Designing a minibinder for an ANTAR domain-containing protein

The target is an ANTAR domain-containing protein from Eubacterium: MSGIIVAFPKAQDGTAIKNLLVRNGYDVVSSCTTGAQAINLADNLGEGIIISGYRLPDMLYTGILENVEGRFEMLLVASKQRLLEDETGIAMLEMPIKVRDFLNSIEMMENNLFERTRKKKRKPGQRTKEEQAVINQAKEVLMDKNNMSENEAHRYIQKSAMDSGRTMVETAEMILAIMYKE

The starting minibinder has this sequence: GAELERLEDEARRLHLEVVRLVLEKLDRNTEEERRAARDWLRIRRELFLFKYAVENGEADELSEEEVRQRIIRILRRLIRASRAALRVLRAN

In silico complex, binder last:
Amino acid sequence: MSGIIVAFPKAQDGTAIKNLLVRNGYDVVSSCTTGAQAINLADNLGEGIIISGYRLPDMLYTGILENVEGRFEMLLVASKQRLLEDETGIAMLEMPIKVRDFLNSIEMMENNLFERTRKKKRKPGQRTKEEQAVINQAKEVLMDKNNMSENEAHRYIQKSAMDSGRTMVETAEMILAIMYKE
Amino acid sequence: GAELERLEDEARRLHLEVVRLVLEKLDRNTEEERRAARDWLRIRRELFLFKYAVENGEADELSEEEVRQRIIRILRRLIRASRAALRVLRAN
Repeated sequence: MSGIIVAFPKAQDGTAIKNLLVRNGYDVVSSCTTGAQAINLADNLGEGIIISGYRLPDMLYTGILENVEGRFEMLLVASKQRLLEDETGIAMLEMPIKVRDFLNSIEMMENNLFERTRKKKRKPGQRTKEEQAVINQAKEVLMDKNNMSENEAHRYIQKSAMDSGRTMVETAEMILAIMYKE
Repeated sequence: GAELERLEDEARRLHLEVVRLVLEKLDRNTEEERRAARDWLRIRRELFLFKYAVENGEADELSEEEVRQRIIRILRRLIRASRAALRVLRAN
């Protein structure tokens, strides 16, 4: 069971998510309202899951991501407009949260953590380059074989990721696995 | 209304499960599984492109009711394709 950090600027939002997680069997959950608090909790846990809003009083979610160096899976929960601005490719979920979508995202993130600890060390910078290459390949397949513009292909992958609470990379991998092989 | 929301909720639930099962195997999916997933994915793209066109003002000839009805029809097809894909994915 991996530890979960919930970081939202309004304490009531974080508490609601914590309560949902506890009711569903996630018993190692900490809620906080600042990025600095989230980073400190992450340092104590070592690895786990962070669920974050877009903007905390002291930093954006990207500030948290930069400080956890890939030992944490991260889920961004925000409005559609804010999710469309994301360039990091982390897992995303649109507000208002649907419980099924949320819990499925957490389960997948736990699976990703298990696989990651068995694989070689990952760094955010290198991960981003590899992730962008996979995303670009999925865009090309969508553009070439499905008459999408680059913008449409990008938006499609974003929307599919948001719908499933998955990363852009995971969504791109699924598209390639289904379509690239014929 | 309520019919549209119900269909969107069901399609989302089924989407999550299809994605989960495909990602569990990735390269190890059989051709039958990939074929079923491609059918499902094609309809998802159709829904996306239609909604995208509506959002960008590219379907202004359609009334709000016509848009809603088209989405409902696509969602019904998507749910059927999702269930078909799940039957294949779960059989293995």

All structures and binding effects here are computed estimates that would need confirming by experiment.

Is binding to the target enhanced by the L23N/R45I variant? Yes, predicted binding is greatly enhanced. The starting design has no reliable bound arrangement to compare. Now I45, on the binder's second helix, nestles against target residues N146, M148, Y156 and M179, while N23, on the first, grazes the target's R166, E170 and M174. Isoleucine plausibly suits its largely nonpolar patch better than charged arginine, though this step cannot separate the edits. The variant becomes the parent sequence.

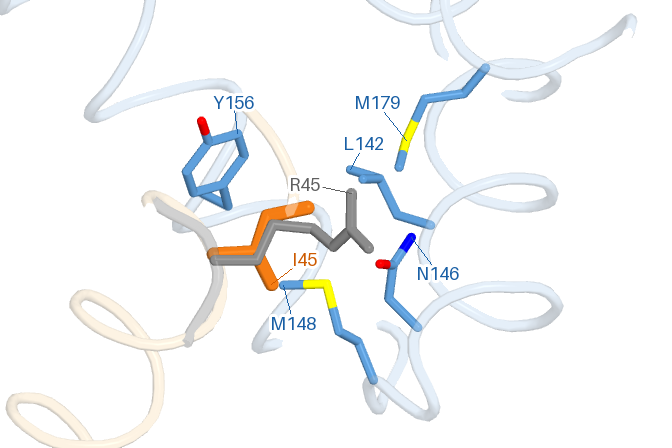
R45I, with the old binder overlaid on the new pose, the old side chain gray, the new one orange, and target residues including M148, Y156 and M179 blue. These views use one predicted model apiece and draw its polar contacts as dashes; the text goes by what most predictions agree on, which may be fewer bonds.

Is this binder improved by I45Y? It appears not; modelled binding worsens sharply. Tyrosine keeps isoleucine's partners and adds target L142, but binder L41 loses target Y156, and binder F48 loses target M148. The bulky ring may be prying its neighbors away. I45 stays.

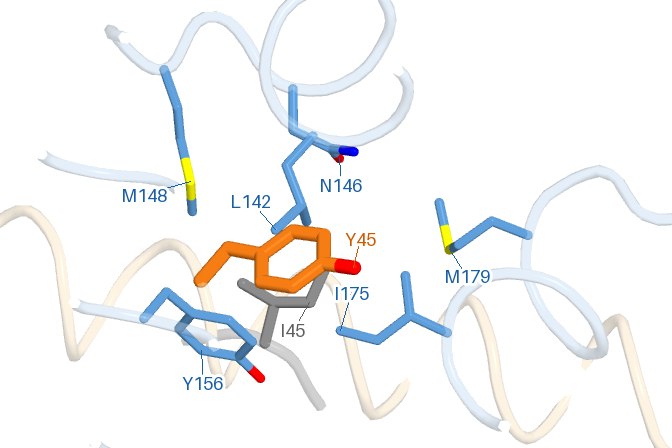
I45Y among target residues L142, N146, M148, Y156 and M179.

Is the effect of R38H/F48V on affinity positive, negative, or null? Strongly negative, by prediction. Both positions lie on the second helix. Histidine lacks R38's hydrogen bond to the backbone of target I178 and its contact with target E182. Valine keeps the target's Y156 and K159 but gives up M148 and R155. Shorter reach at either position could be responsible, and neither edit is kept.

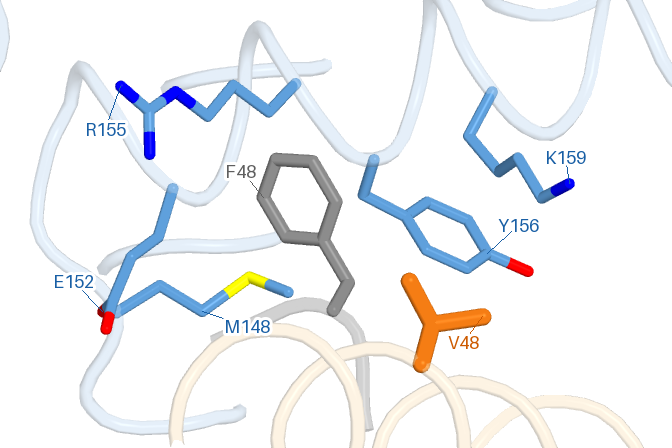
F48V beside target residues M148, R155, Y156 and K159.

Does the N23R/L41I variant retain less affinity than the parent sequence? No, it is expected to retain about the same. R23 forms a salt bridge with target E173 and a hydrogen bond to the backbone of target E170, but sits near the target's positive R166. On the second helix, I41 holds the target's I178 and M179 while losing Y156. Gains and costs may cancel, and the parent sequence stands.

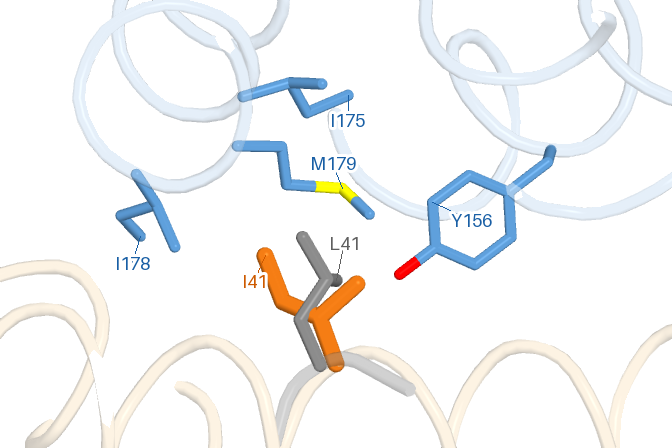
L41I near target residues Y156, I178 and M179.

Is binding enhanced by the V19N variant? No, it is predicted to be diminished. On the first helix, valine rests against the target's R166 and M174. Asparagine instead touches target S164 and hydrogen-bonds to R166, while binder R44 loses its hydrogen bond to target Y156. The new polar contact seems a poor trade for nonpolar packing, and V19 remains.

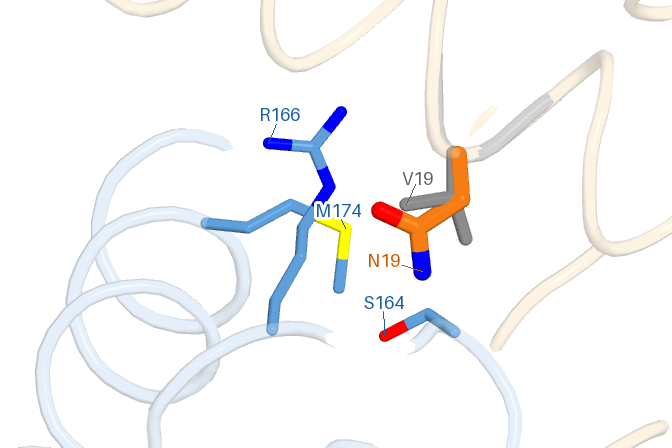
V19N with target residues S164, R166 and M174.

Is this binder improved by N23L/R44D? It appears so; computed binding strengthens. The restored leucine settles against the target's R166, E170 and M174, which asparagine only skimmed. On the second helix, D44 keeps a hydrogen bond to target Y156, now also packs against it, and swaps a salt bridge with target D163 for one with target K159. Binder H15 gains a hydrogen bond to target S160, and binder V19 shifts from the target's R166 and M174 to S164. Fuller packing, the new charge pairing or both may help. Both edits enter the parent sequence.

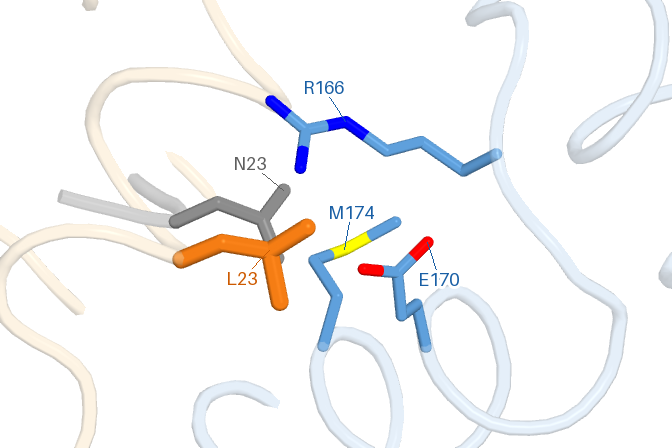
N23L with target residues R166, E170 and M174.

Is the effect of L16Y/D44Y on affinity positive, negative, or null? Negative, as modelled. Position 16, on the first helix, touches target S164 either way. Y44 hydrogen-bonds to target D163 but forfeits the salt bridge to target K159 and the hydrogen bond to target Y156. Binder residues L41, F48 and L49 also lose contacts, suggesting a less well seated second helix. Both edits are dropped.

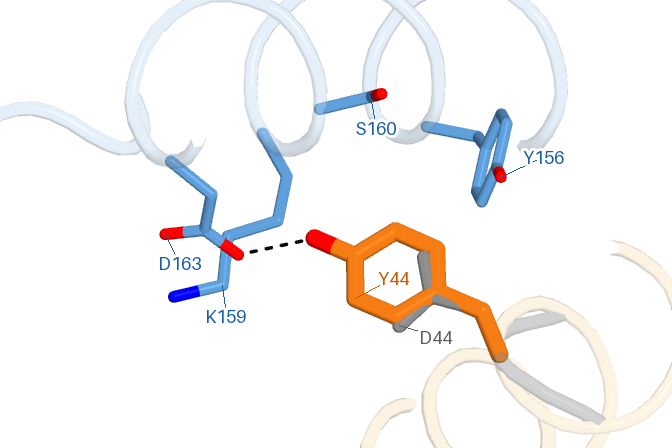
D44Y near target residues Y156, K159, S160 and D163, with the old binder overlaid on the new pose.

Does the D44Y/I45L variant retain less affinity than the parent sequence? Yes, it is predicted to retain far less. Y44 again exchanges aspartate's bonds to the target's K159 and Y156 for a hydrogen bond to D163. Leucine meets the same target residues as isoleucine, N146, M148 and Y156, so any cost of its different branching is not evident from the contacts. The parent sequence is unchanged.

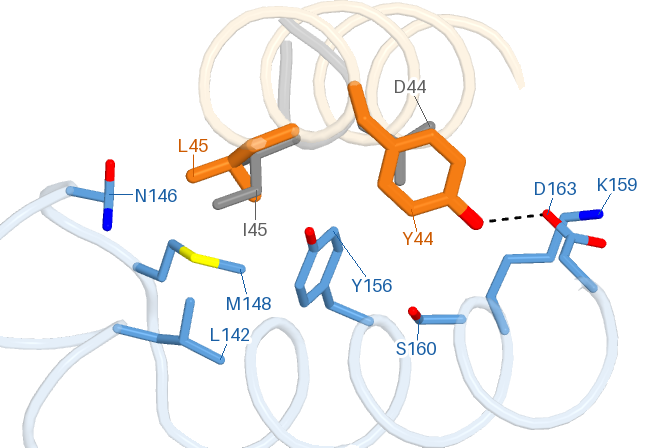
D44Y/I45L among target residues N146, M148, Y156, K159 and D163.

Is binding enhanced by the F48M variant? No, computed binding is essentially unaltered. Methionine keeps the target's R155 and Y156 but loses M148 and K159. Elsewhere, binder V19 regains target M174, and binder D44 nears the similarly charged target D163. A long nonpolar side chain can apparently stand in for the ring, but F48 is retained.

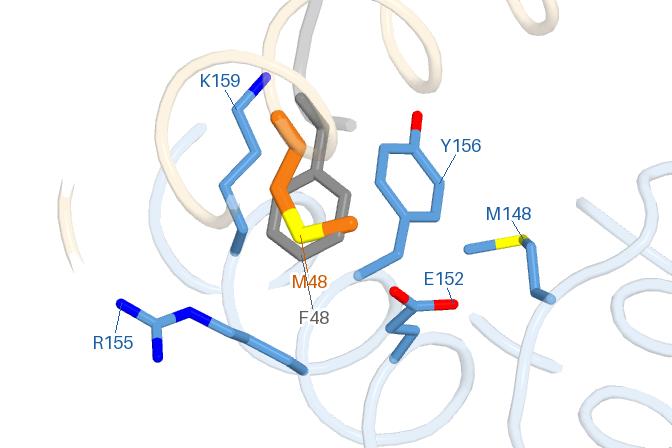
F48M beside target residues M148, R155, Y156 and K159.

Is this binder improved by L16A? It appears so, with stronger predicted binding. Alanine still touches target S164, while binder R12 gains contact with target D163 and binder V19 with target M174. Removing leucine may let the first helix settle more favorably. A16 joins the parent sequence.

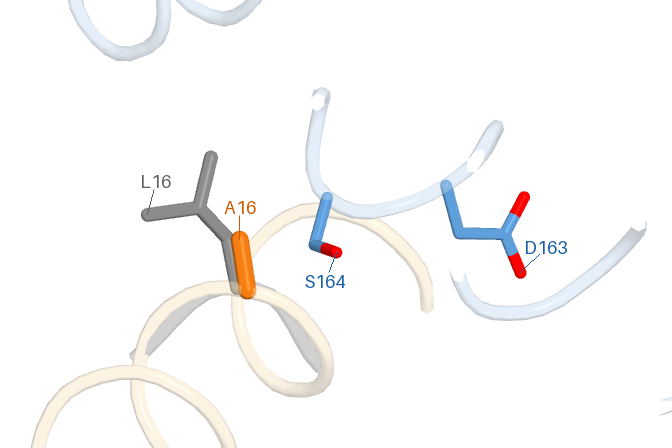
L16A near target residues D163 and S164, with the old binder overlaid on the new pose.

Is the effect of L49Q on affinity positive, negative, or null? About null, by prediction. At this second-helix position, glutamine keeps leucine's contact with target M148 and loses the one with target E152, which therefore seems dispensable. L49 stays.

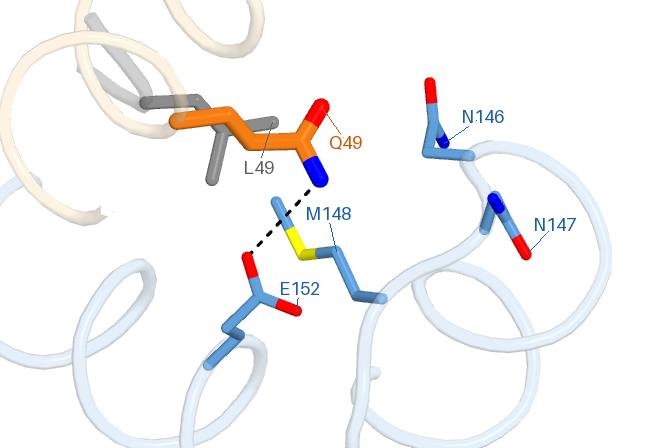
L49Q near target residues M148 and E152.

Does the R20D/L41V variant retain less affinity than the parent sequence? No, its modelled affinity is much the same. On the first helix, R20 only brushes target R166, whereas D20 forms a salt bridge with it. Valine keeps leucine's target partners, Y156, I178 and M179. Salt bridges can add little when water competes for the charges, or the smaller valine may offset a gain. Neither edit is adopted.

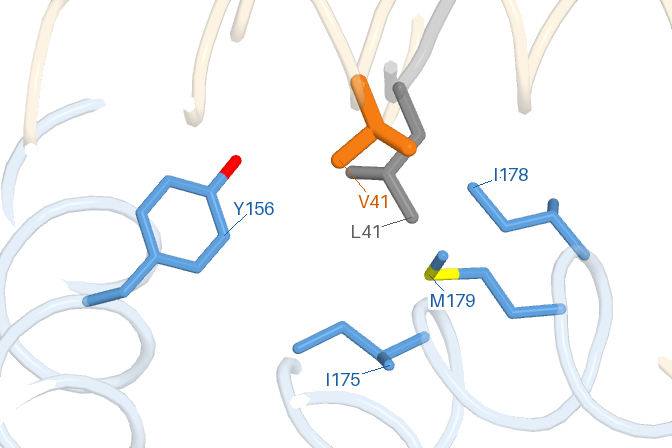
L41V with target residues Y156, I178 and M179.

Is binding enhanced by the L41I/L49Q variant? No, it is expected to be essentially unaltered. I41 adds target M174 to leucine's contacts, Q49 again lets go of target E152, and binder F48 loses target M148. These modest shifts in packing seem tolerated, and the parent sequence carries on as before.

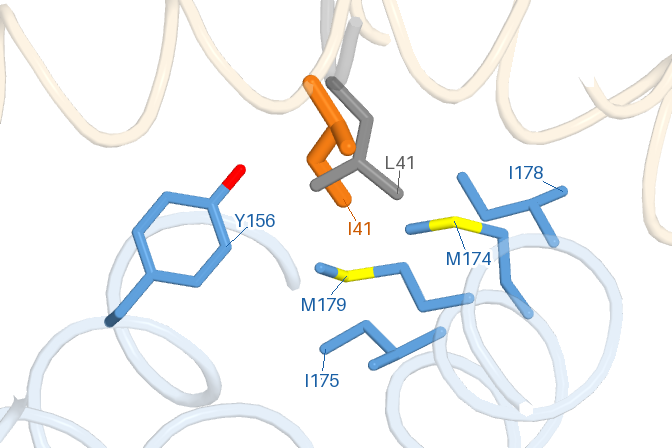
L41I among target residues Y156, M174, I178 and M179.

Is this binder improved by A16R? It appears not; predicted binding hardly changes. Arginine touches target S164 just as alanine does, so small size alone is unlikely to explain alanine's advantage over leucine. Perhaps a flexible, charged side chain can turn toward water more comfortably than a greasy one. A16 remains.

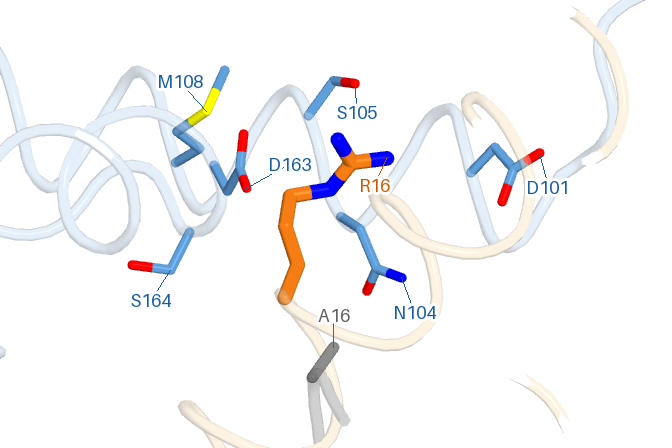
A16R with target residues including D101, D163 and S164.

Is the effect of D44Y alone positive, negative, or null? Strongly negative for computed affinity. Tyrosine leans on target Y156 and hydrogen-bonds to target D163, but aspartate's hydrogen bond to Y156 and salt bridge with target K159 vanish. Binder R34 also loses target I178, and binder L49 loses target E152. The lost charge and added bulk may both matter, and this edit could account for the earlier setbacks that included it. D44 stays.

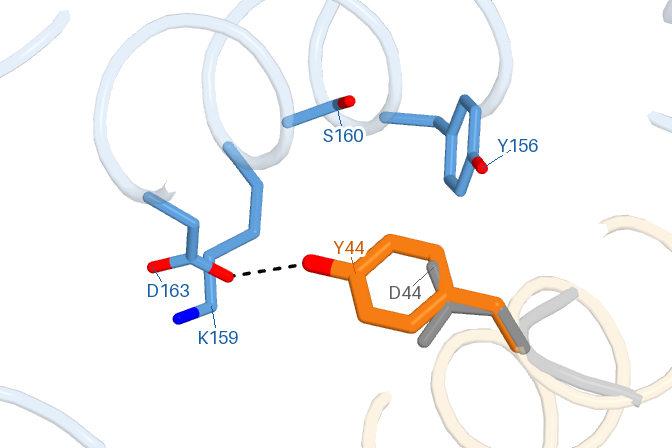
D44Y beside target residues Y156, K159 and D163, with the old binder overlaid on the new pose.

Does the I45H/F48W variant retain less affinity than the parent sequence? Yes, far less, as modelled. H45 keeps isoleucine's partners, adding target M179 and a hydrogen bond to target N146. W48 trades target M148 for target E152. The contacts alone do not explain the drop, although a polar ring in a greasy patch or an oversized tryptophan could. Neither edit is kept.

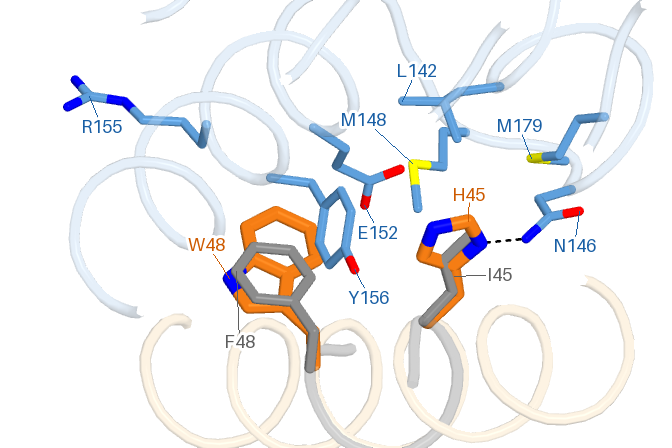
I45H/F48W among target residues N146, M148, E152, R155 and Y156.

The best design overall carries L16A/R44D/R45I and is predicted to bind far better than the start, through a confidently modelled interface: GAELERLEDEARRLHAEVVRLVLEKLDRNTEEERRAARDWLRIDIELFLFKYAVENGEADELSEEEVRQRIIRILRRLIRASRAALRVLRAN

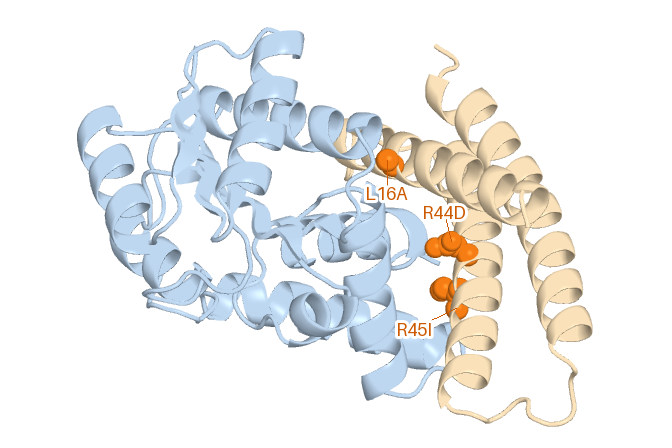
The final complex, with the target pale blue, the binder pale orange and the side chains that differ from the start as orange spheres.

Against this target, the predictions favor a helix that lays nonpolar side chains across the target's M148, Y156, I178 and M179. Binder position 45 does best with isoleucine, position 48 accepts phenylalanine or methionine, and position 41 appears to tolerate leucine, isoleucine or valine. Beside them, aspartate is favored at 44, where it engages target K159 and Y156, while binder R38 reaches the backbone of target I178. On the binder's first helix, the favored arrangement has valine at 19 and leucine at 23 against target M174, with alanine or arginine in place of leucine at 16.

The predictions argue against tyrosine at binder positions 44 and 45 and asparagine at 19, and against R38H/F48V and I45H/F48W as pairs. They tend to reward preserving the nonpolar fit and the charge pairing with target K159 over simply adding hydrogen bonds or salt bridges.